# Side-chain edits in a nanobody designed against glycine cleavage system H protein

The target is the lipoate-binding glycine cleavage system H protein from Levilactobacillus.

Target sequence: MIDRLETSADALWLTPQAPGIVRLGFADNGRELVGPVKHLTWQTQTGRVNLGDPFLMVEGTKETIVLRFPLAGRIKQINPDLVAHPEWLDTHNDARDWMVDLDDE

Starting nanobody sequence, numbered sequentially rather than by an antibody scheme: EVQLVESGGGLVQAGGSLGLSCSASGLISRNDQLGWYRQAPGKQREFVARIIGDSYMKYADTVKGRFTISRDNAKNTVYLQMNSLKPEDTAVYYCSSLTLSYDRYWGQGTLVTVSS

Co-folded model of the target and the binder:
């Protein structure tokens, strides 16, 4: 299991979702590191978060990583379908591999 | 350690434009958070703009539509293009970097003065 801030930051993509809202999702560097995804465990699903707080543990066939928030903010929503569909993280599809919408205060 | 040096500040007429740059010494990762803050005399330092990666940008409401942040990772440089400048934009502008280890660094600042 890898739980390093640099690894988490490289495993995320960030895109604007709405004014002041950033969407976090699973980047190709994360995919390459963990391999096919087997299991997901949410660490934080609601509320206010600080930079570096953990939000998702991603267990793949090659490695397990802990994803941590790359900025502070308030969670607006999470992707509610990921726990039931961990394999959605195996390919880049913006509609499926997004994880968190964060209000960047 | 990261050292940041701002340049491009100066005196400009209201309605004019000015481009700031910030050169980093030391390694800046692609996903580091880079940004600009400003501080007018007697005021607290305030957020102006930030860029994370190559696609996420956020602006303070007071500058949205007028200012544009960008970065050139090959040159370890972040830019702030300021258009339609107003006297209330007068401030010392500071470049900031938040590294992947979540250490924050500041430049020394560059003064922008907007006259009417």

All structures and binding effects described here are computed, not measured.

(1) With L100Q in place, predicted binding is weaker than for the starting design, which remains the reference. Leu100, in the binder's CDR3, rests against Ala9 of the target. The mutant has no reliable modelled pose, but a polar amide is plausibly a poor partner for alanine's methyl group.

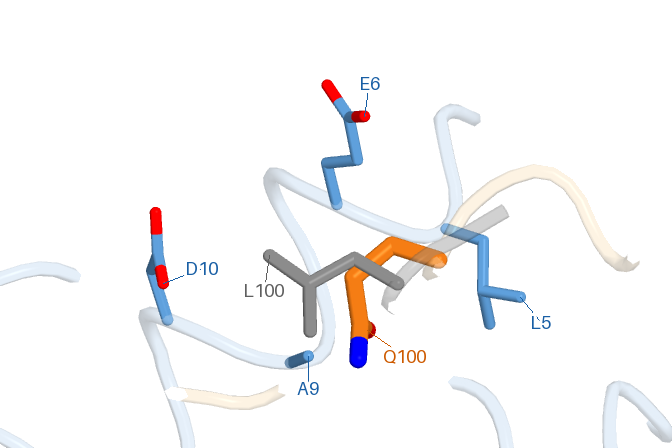
L100Q near target Leu5, Glu6, Ala9 and Asp10, with the old side chain gray, the new one orange and target residues blue. Throughout, dashed lines are the polar contacts of just the one model drawn; a bond that most other predictions lack is treated as absent in the text.

(2) Upon S29K, the complex is predicted to form more readily, and this mutant becomes the reference. Ser29 in CDR1 has no persistent target contact, whereas lysine just reaches the target's Glu6. A positive charge near this acidic residue may explain the gain. Elsewhere, binder Ile52 picks up target Leu71, and binder Leu100 leaves target Ala9.

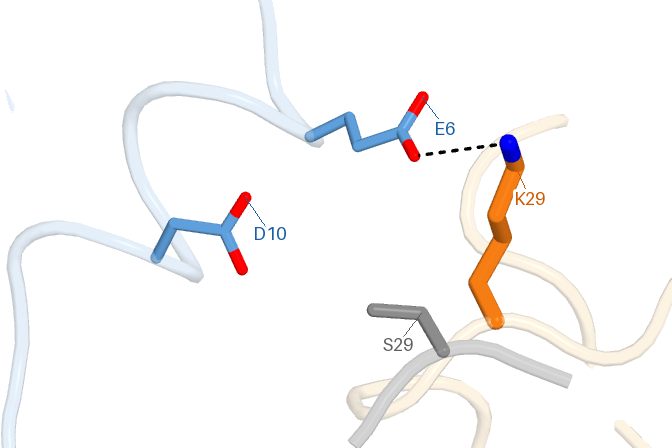
S29K beside target Glu6 and Asp10.

(3) Y102G in CDR3 is predicted to favor binding and is carried forward. Tyr102 lies against the target's Leu5 and Leu51, while glycine makes no lasting contact. Losing that packing does not itself explain an improvement. However, binder Leu100 now meets target Pro70, so removing the ring may let the loop settle differently.

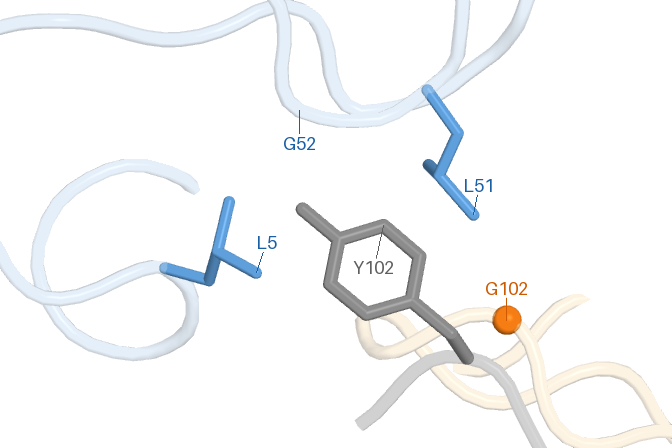
Y102G with target Leu5, Leu51 and Gly52.

(4) Following S55N and K58Y, the binder is expected to bind far more weakly, and neither edit is kept. In CDR2 of the reference, Ser55 hydrogen-bonds to the backbone of target Leu14, and Lys58 lies against target Asp104 and bonds to its backbone. The mutant cannot be placed with confidence. Losing a positive charge beside the target's acidic C-terminus could be costly, although the two edits are not separated.

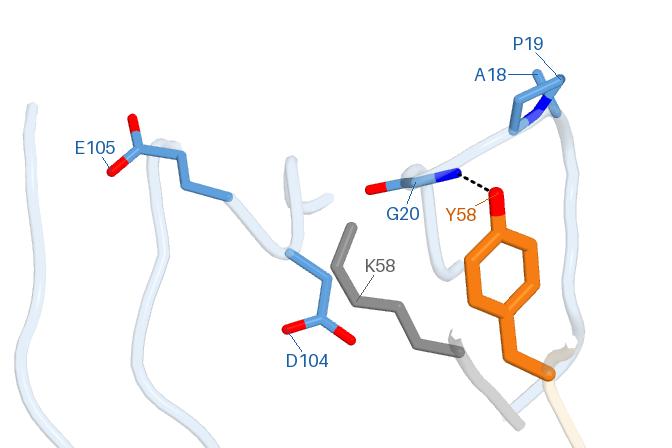
K58Y near target Gly20, Asp104 and Glu105.

(5) With Y56W, M57A and L100I in place, modelled binding is stronger, and all three enter the reference. In CDR2, Trp56 retains tyrosine's contacts with target Pro16, Val22 and Asp104, including the hydrogen bond to Asp104, and exchanges Leu14 for Gly20 and Ile21. Binder residue 57 has no steady contact before or after. Ile100 keeps target Leu5 and Pro70, gives up Glu6, and adds Ser8, Arg68 and Phe69. In CDR1, Lys29 now forms its salt bridge with target Asp10 instead of Glu6, while Arg30 and Asn31 lose side-chain bonds to Asp10. Broader packing at positions 56 and 100 is a likely contributor, though this mutant isolates neither.

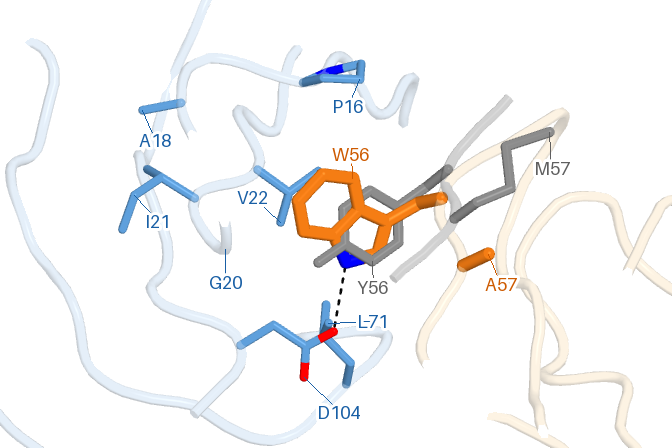
Y56W and M57A with target Pro16, Gly20, Ile21, Val22 and Asp104.

(6) Upon W56Y and I100F, the complex is predicted to form less readily, so the reference stands. Tyr56 still bonds to target Asp104 but trades Gly20 and Ile21 for Leu14. Phe100 keeps all of isoleucine's target partners and adds Ala9, yet binder Lys29 loses its packing against target Asp10, and binder Ser101 leaves target Leu5. The smaller ring at 56, the added bulk at 100, or both may be responsible.

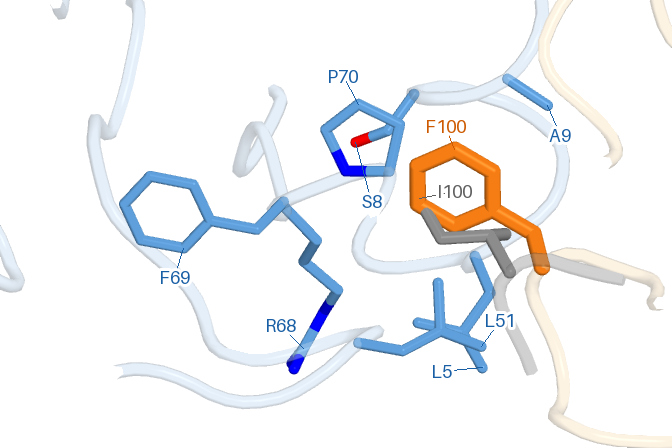
I100F among target Leu5, Ser8, Ala9, Arg68, Phe69 and Pro70.

(7) Together, R30I, I52E and I100V are predicted to disfavor binding heavily and are discarded. In the reference, binder Arg30 hydrogen-bonds through its backbone to target Asp10 and also bonds to the backbone of target Leu12. Ile52 in CDR2 sits against target Leu14 and Leu71. No dependable pose emerges for the mutant. A carboxylate between two leucines is a likely liability, but the loss of arginine or the shorter side chain at 100 may also matter.

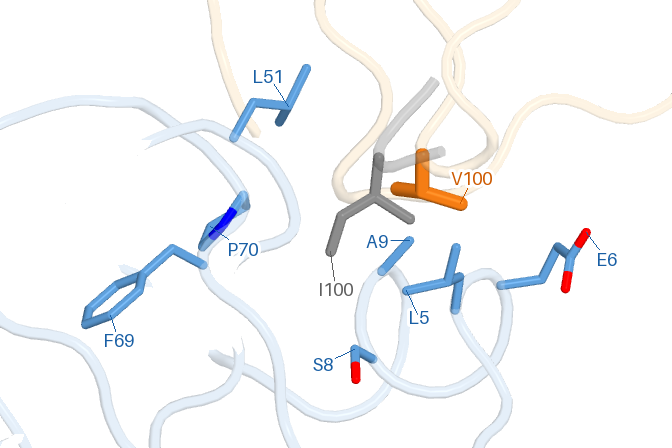
I100V laid onto the reference pose, near target Leu5, Ser8, Phe69 and Pro70.

(8) Following I100L, computed binding is far weaker, and isoleucine stays. Leucine retains target Leu5 and Pro70 and gains Ala9, but loses Ser8, Arg68 and Phe69. Binder Arg30 and Asn31 also lose backbone hydrogen bonds to target Asp10 and Ala9, respectively, and binder Lys58 loses a salt bridge to target Asp104. Because the two side chains are isomers, shape is the probable cause: branching at the β-carbon seems to seat the loop better.

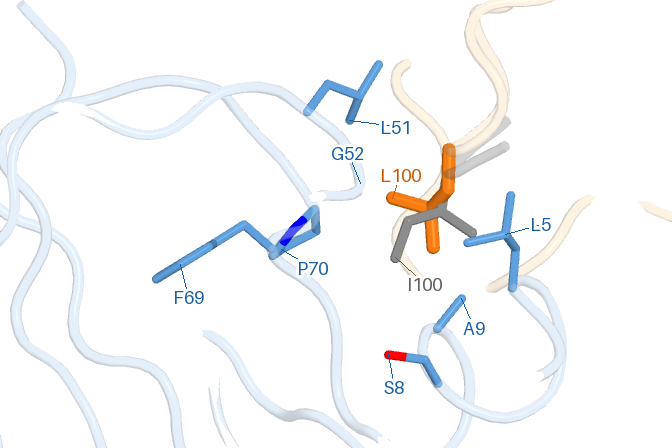
I100L with target Leu5, Ser8, Ala9, Phe69 and Pro70.

(9) With Q33N and G102H in place, predicted binding is much weaker, and the reference is unchanged. Gln33 in CDR1 hydrogen-bonds to the backbone of target Pro70, while binder Gly102 only grazes target Leu51. The mutant's pose is uncertain. Asparagine, one methylene shorter, may fail to reach the backbone, and histidine restores a ring where removing one helped.

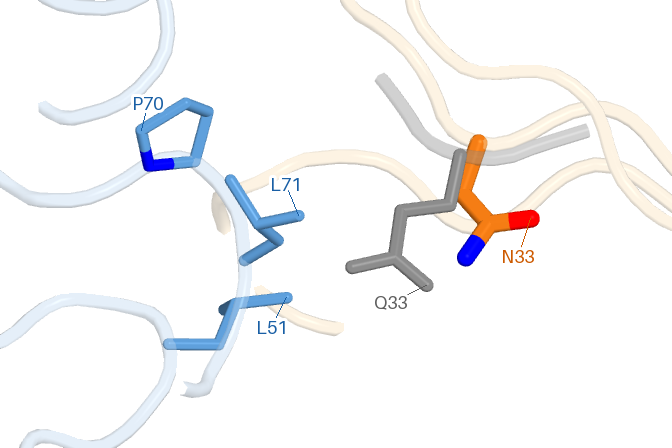
Q33N near target Leu51, Pro70 and Leu71.

(10) Upon W56Y and I100L, the complex is expected to form far less readily, and both edits are dropped. Tyr56 again gives up target Gly20 and Ile21 for Leu14, and Leu100 reaches only target Leu5, Glu6 and Ala9. Binder Lys29 loses target Ala9 and Asp10, and new bonds from binder Arg30, Asn31 and Lys58 evidently do not compensate. I100L alone is already very damaging, so tyrosine's share is unclear.

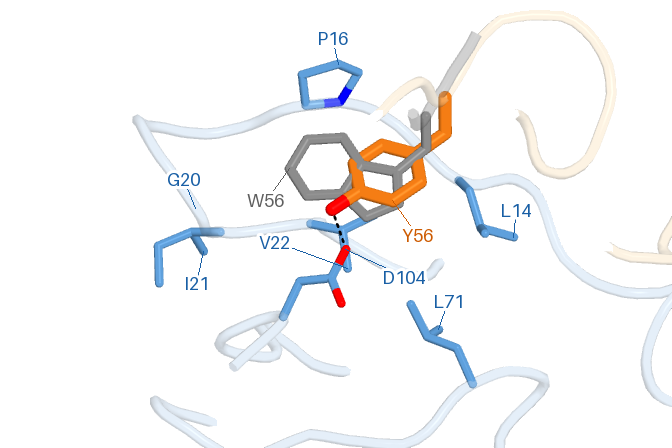
W56Y with target Leu14, Pro16, Gly20, Ile21, Val22 and Asp104.

(11) R50K in CDR2 is predicted to disfavor binding sharply and is not retained. Arg50 forms a salt bridge with target Asp104, whereas lysine holds no stable target contact. Positive charge alone therefore appears insufficient. Arginine's longer reach and its flat guanidinium group, which can engage both carboxylate oxygens, probably matter here.

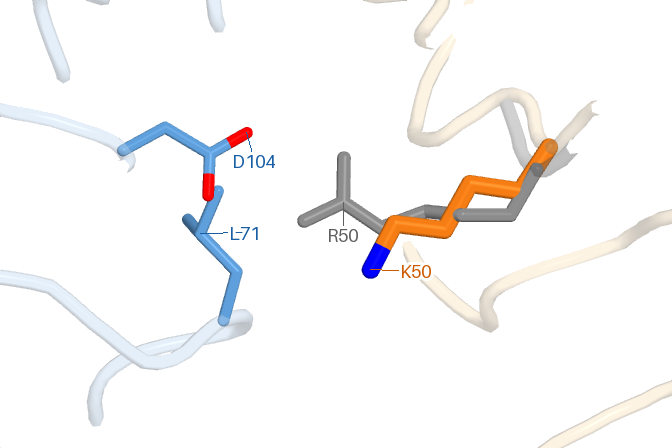
R50K beside target Leu71 and Asp104.

(12) Following R30I and W56L, the binder is predicted to bind much more weakly, leaving the reference as it is. Ile30 keeps neither of arginine's hydrogen bonds to the target. Leu56 touches target Leu14, Thr15, Pro16 and Val22, but loses Gly20, Ile21 and Asp104, and its side chain cannot donate a hydrogen bond. Binder Lys29 and Asn31 also lose contacts with target Ala9. Both CDR1 and CDR2 seem loosened, so neither edit can be singled out.

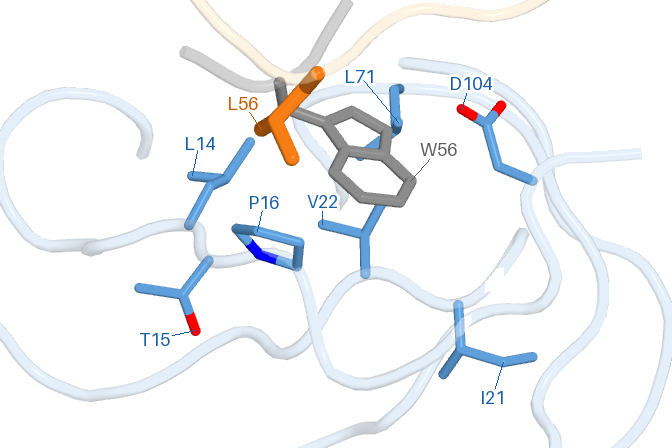
W56L with target Leu14, Thr15, Pro16, Val22 and Asp104.

(13) With D32Y and I52V in place, computed binding is stronger, and this mutant becomes the reference. Asp32 in CDR1 merely brushes target Ala9, whereas tyrosine lies against it and hydrogen-bonds to target Glu6. Val52 keeps target Leu14 but loses Leu71. Binder Ile100 and Ser101 gain backbone hydrogen bonds to Glu6, and binder Asn31 bonds to the backbone of target Ser8. Meanwhile, Ile100 leaves target Leu5 and Arg68, and binder Lys58 loses a bond to target Glu105. Replacing a negative charge with a hydrogen-bond donor near Glu6 is a plausible explanation, though valine's contribution is unresolved.

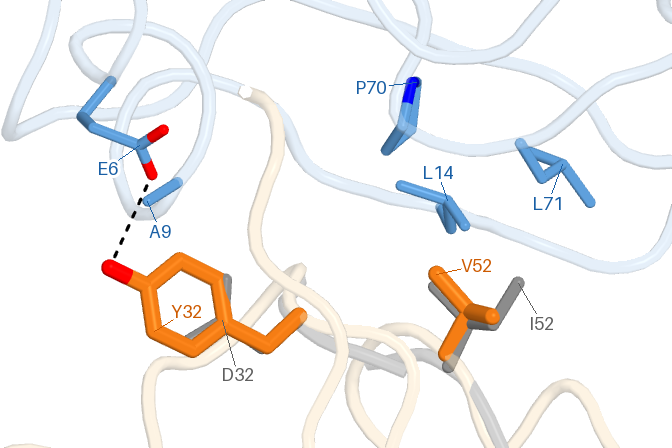
I52V and D32Y with target Glu6, Ala9, Leu14 and Leu71.

(14) Upon I100F, the complex is predicted to form far less readily, and the edit is rejected. Phenylalanine adds target Leu5, Arg68 and Phe69, but gives up isoleucine's packing and backbone hydrogen bond with target Glu6. Binder Arg30 also leaves target Trp13, and binder Asn31 loses its bond to target Ser8. The ring touches more residues, yet apparently disturbs the surrounding polar network.

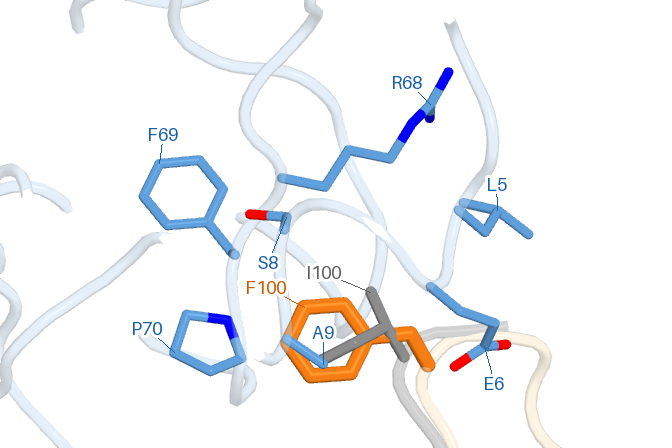
I100F with target Leu5, Glu6, Ser8, Arg68, Phe69 and Pro70.

(15) In combination, R30P, R50V and W56D are expected to disfavor binding strongly, and none is kept. In the reference, binder Arg30 lies against target Trp13, while binder Arg50 and Trp56 both bond to target Asp104. The mutant has no trustworthy pose. Valine cannot form the salt bridge, aspartate may repel Asp104, and proline could distort CDR1.

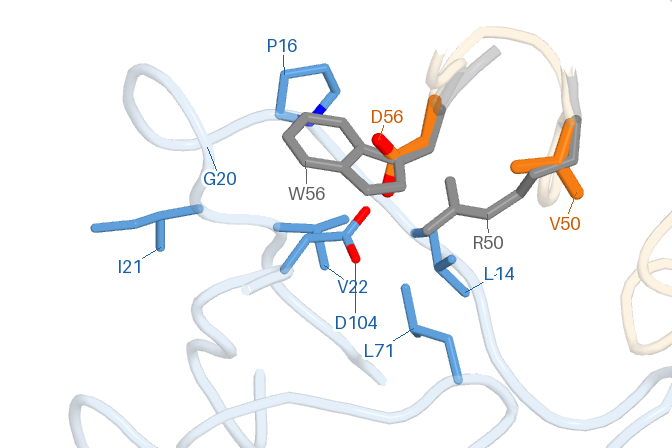
W56D and R50V laid onto the reference pose, near target Pro16, Val22 and Asp104.

(16) Following W56I and I100L, modelled binding is far weaker, and the reference is retained. Like leucine at this position, Ile56 shifts toward target Leu14 and Thr15 and loses Gly20, Ile21 and Asp104. Leu100 loses the backbone bond to target Glu6 and the packing against Ser8 and Pro70. Binder Arg30 and Asn31 also release target Trp13 and Ser8, respectively. Either edit could account for the decline.

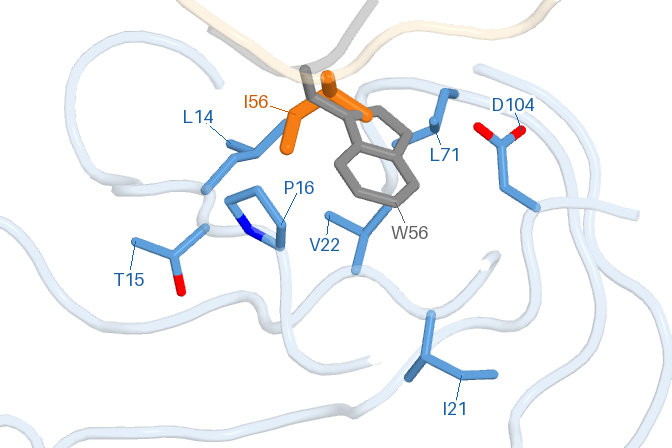
W56I with target Leu14, Thr15, Pro16, Val22 and Asp104.

The best design overall is mutant 13, which carries S29K, D32Y, I52V, Y56W, M57A, L100I and Y102G. It has a confidently modelled interface and is predicted to bind far better than the starting design.

Final sequence: EVQLVESGGGLVQAGGSLGLSCSASGLIKRNYQLGWYRQAPGKQREFVARIVGDSWAKYADTVKGRFTISRDNAKNTVYLQMNSLKPEDTAVYYCSSLTISGDRYWGQGTLVTVSS

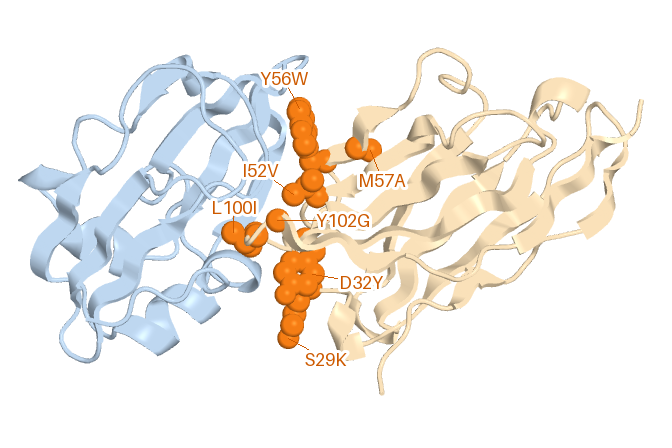
The final complex, with the target pale blue, the binder pale orange and side chains that differ from the start as orange spheres.

The predictions favor a binder that holds two acidic regions of this target and packs closely between them. At target Asp104, they favor arginine at binder position 50, together with Trp56, which donates a hydrogen bond while covering target Pro16 and Gly20 to Val22. Around target Glu6 to Asp10, they favor the binder's Lys29 and hydrogen-bonding groups from Asn31, Tyr32 and the CDR3 backbone. Position 100 does best with β-branched isoleucine, and position 102 with glycine. The binder's Gln33 bonds to the backbone of target Pro70, Arg30 rests on target Trp13, and the aliphatic Val52 and Leu98 cover target Leu14 and Leu51, although none of these is tested alone.

The single edits argue against lysine at binder position 50 and against leucine, phenylalanine or glutamine at 100. Less directly, the combined edits argue against smaller side chains at 56, acidic ones at 52 or 56, and replacing Arg30, Gln33 or the Ser55 and Lys58 pair. Throughout, predicted binding appears to depend more on shape and well-placed polar bonds than on how many target residues a side chain touches.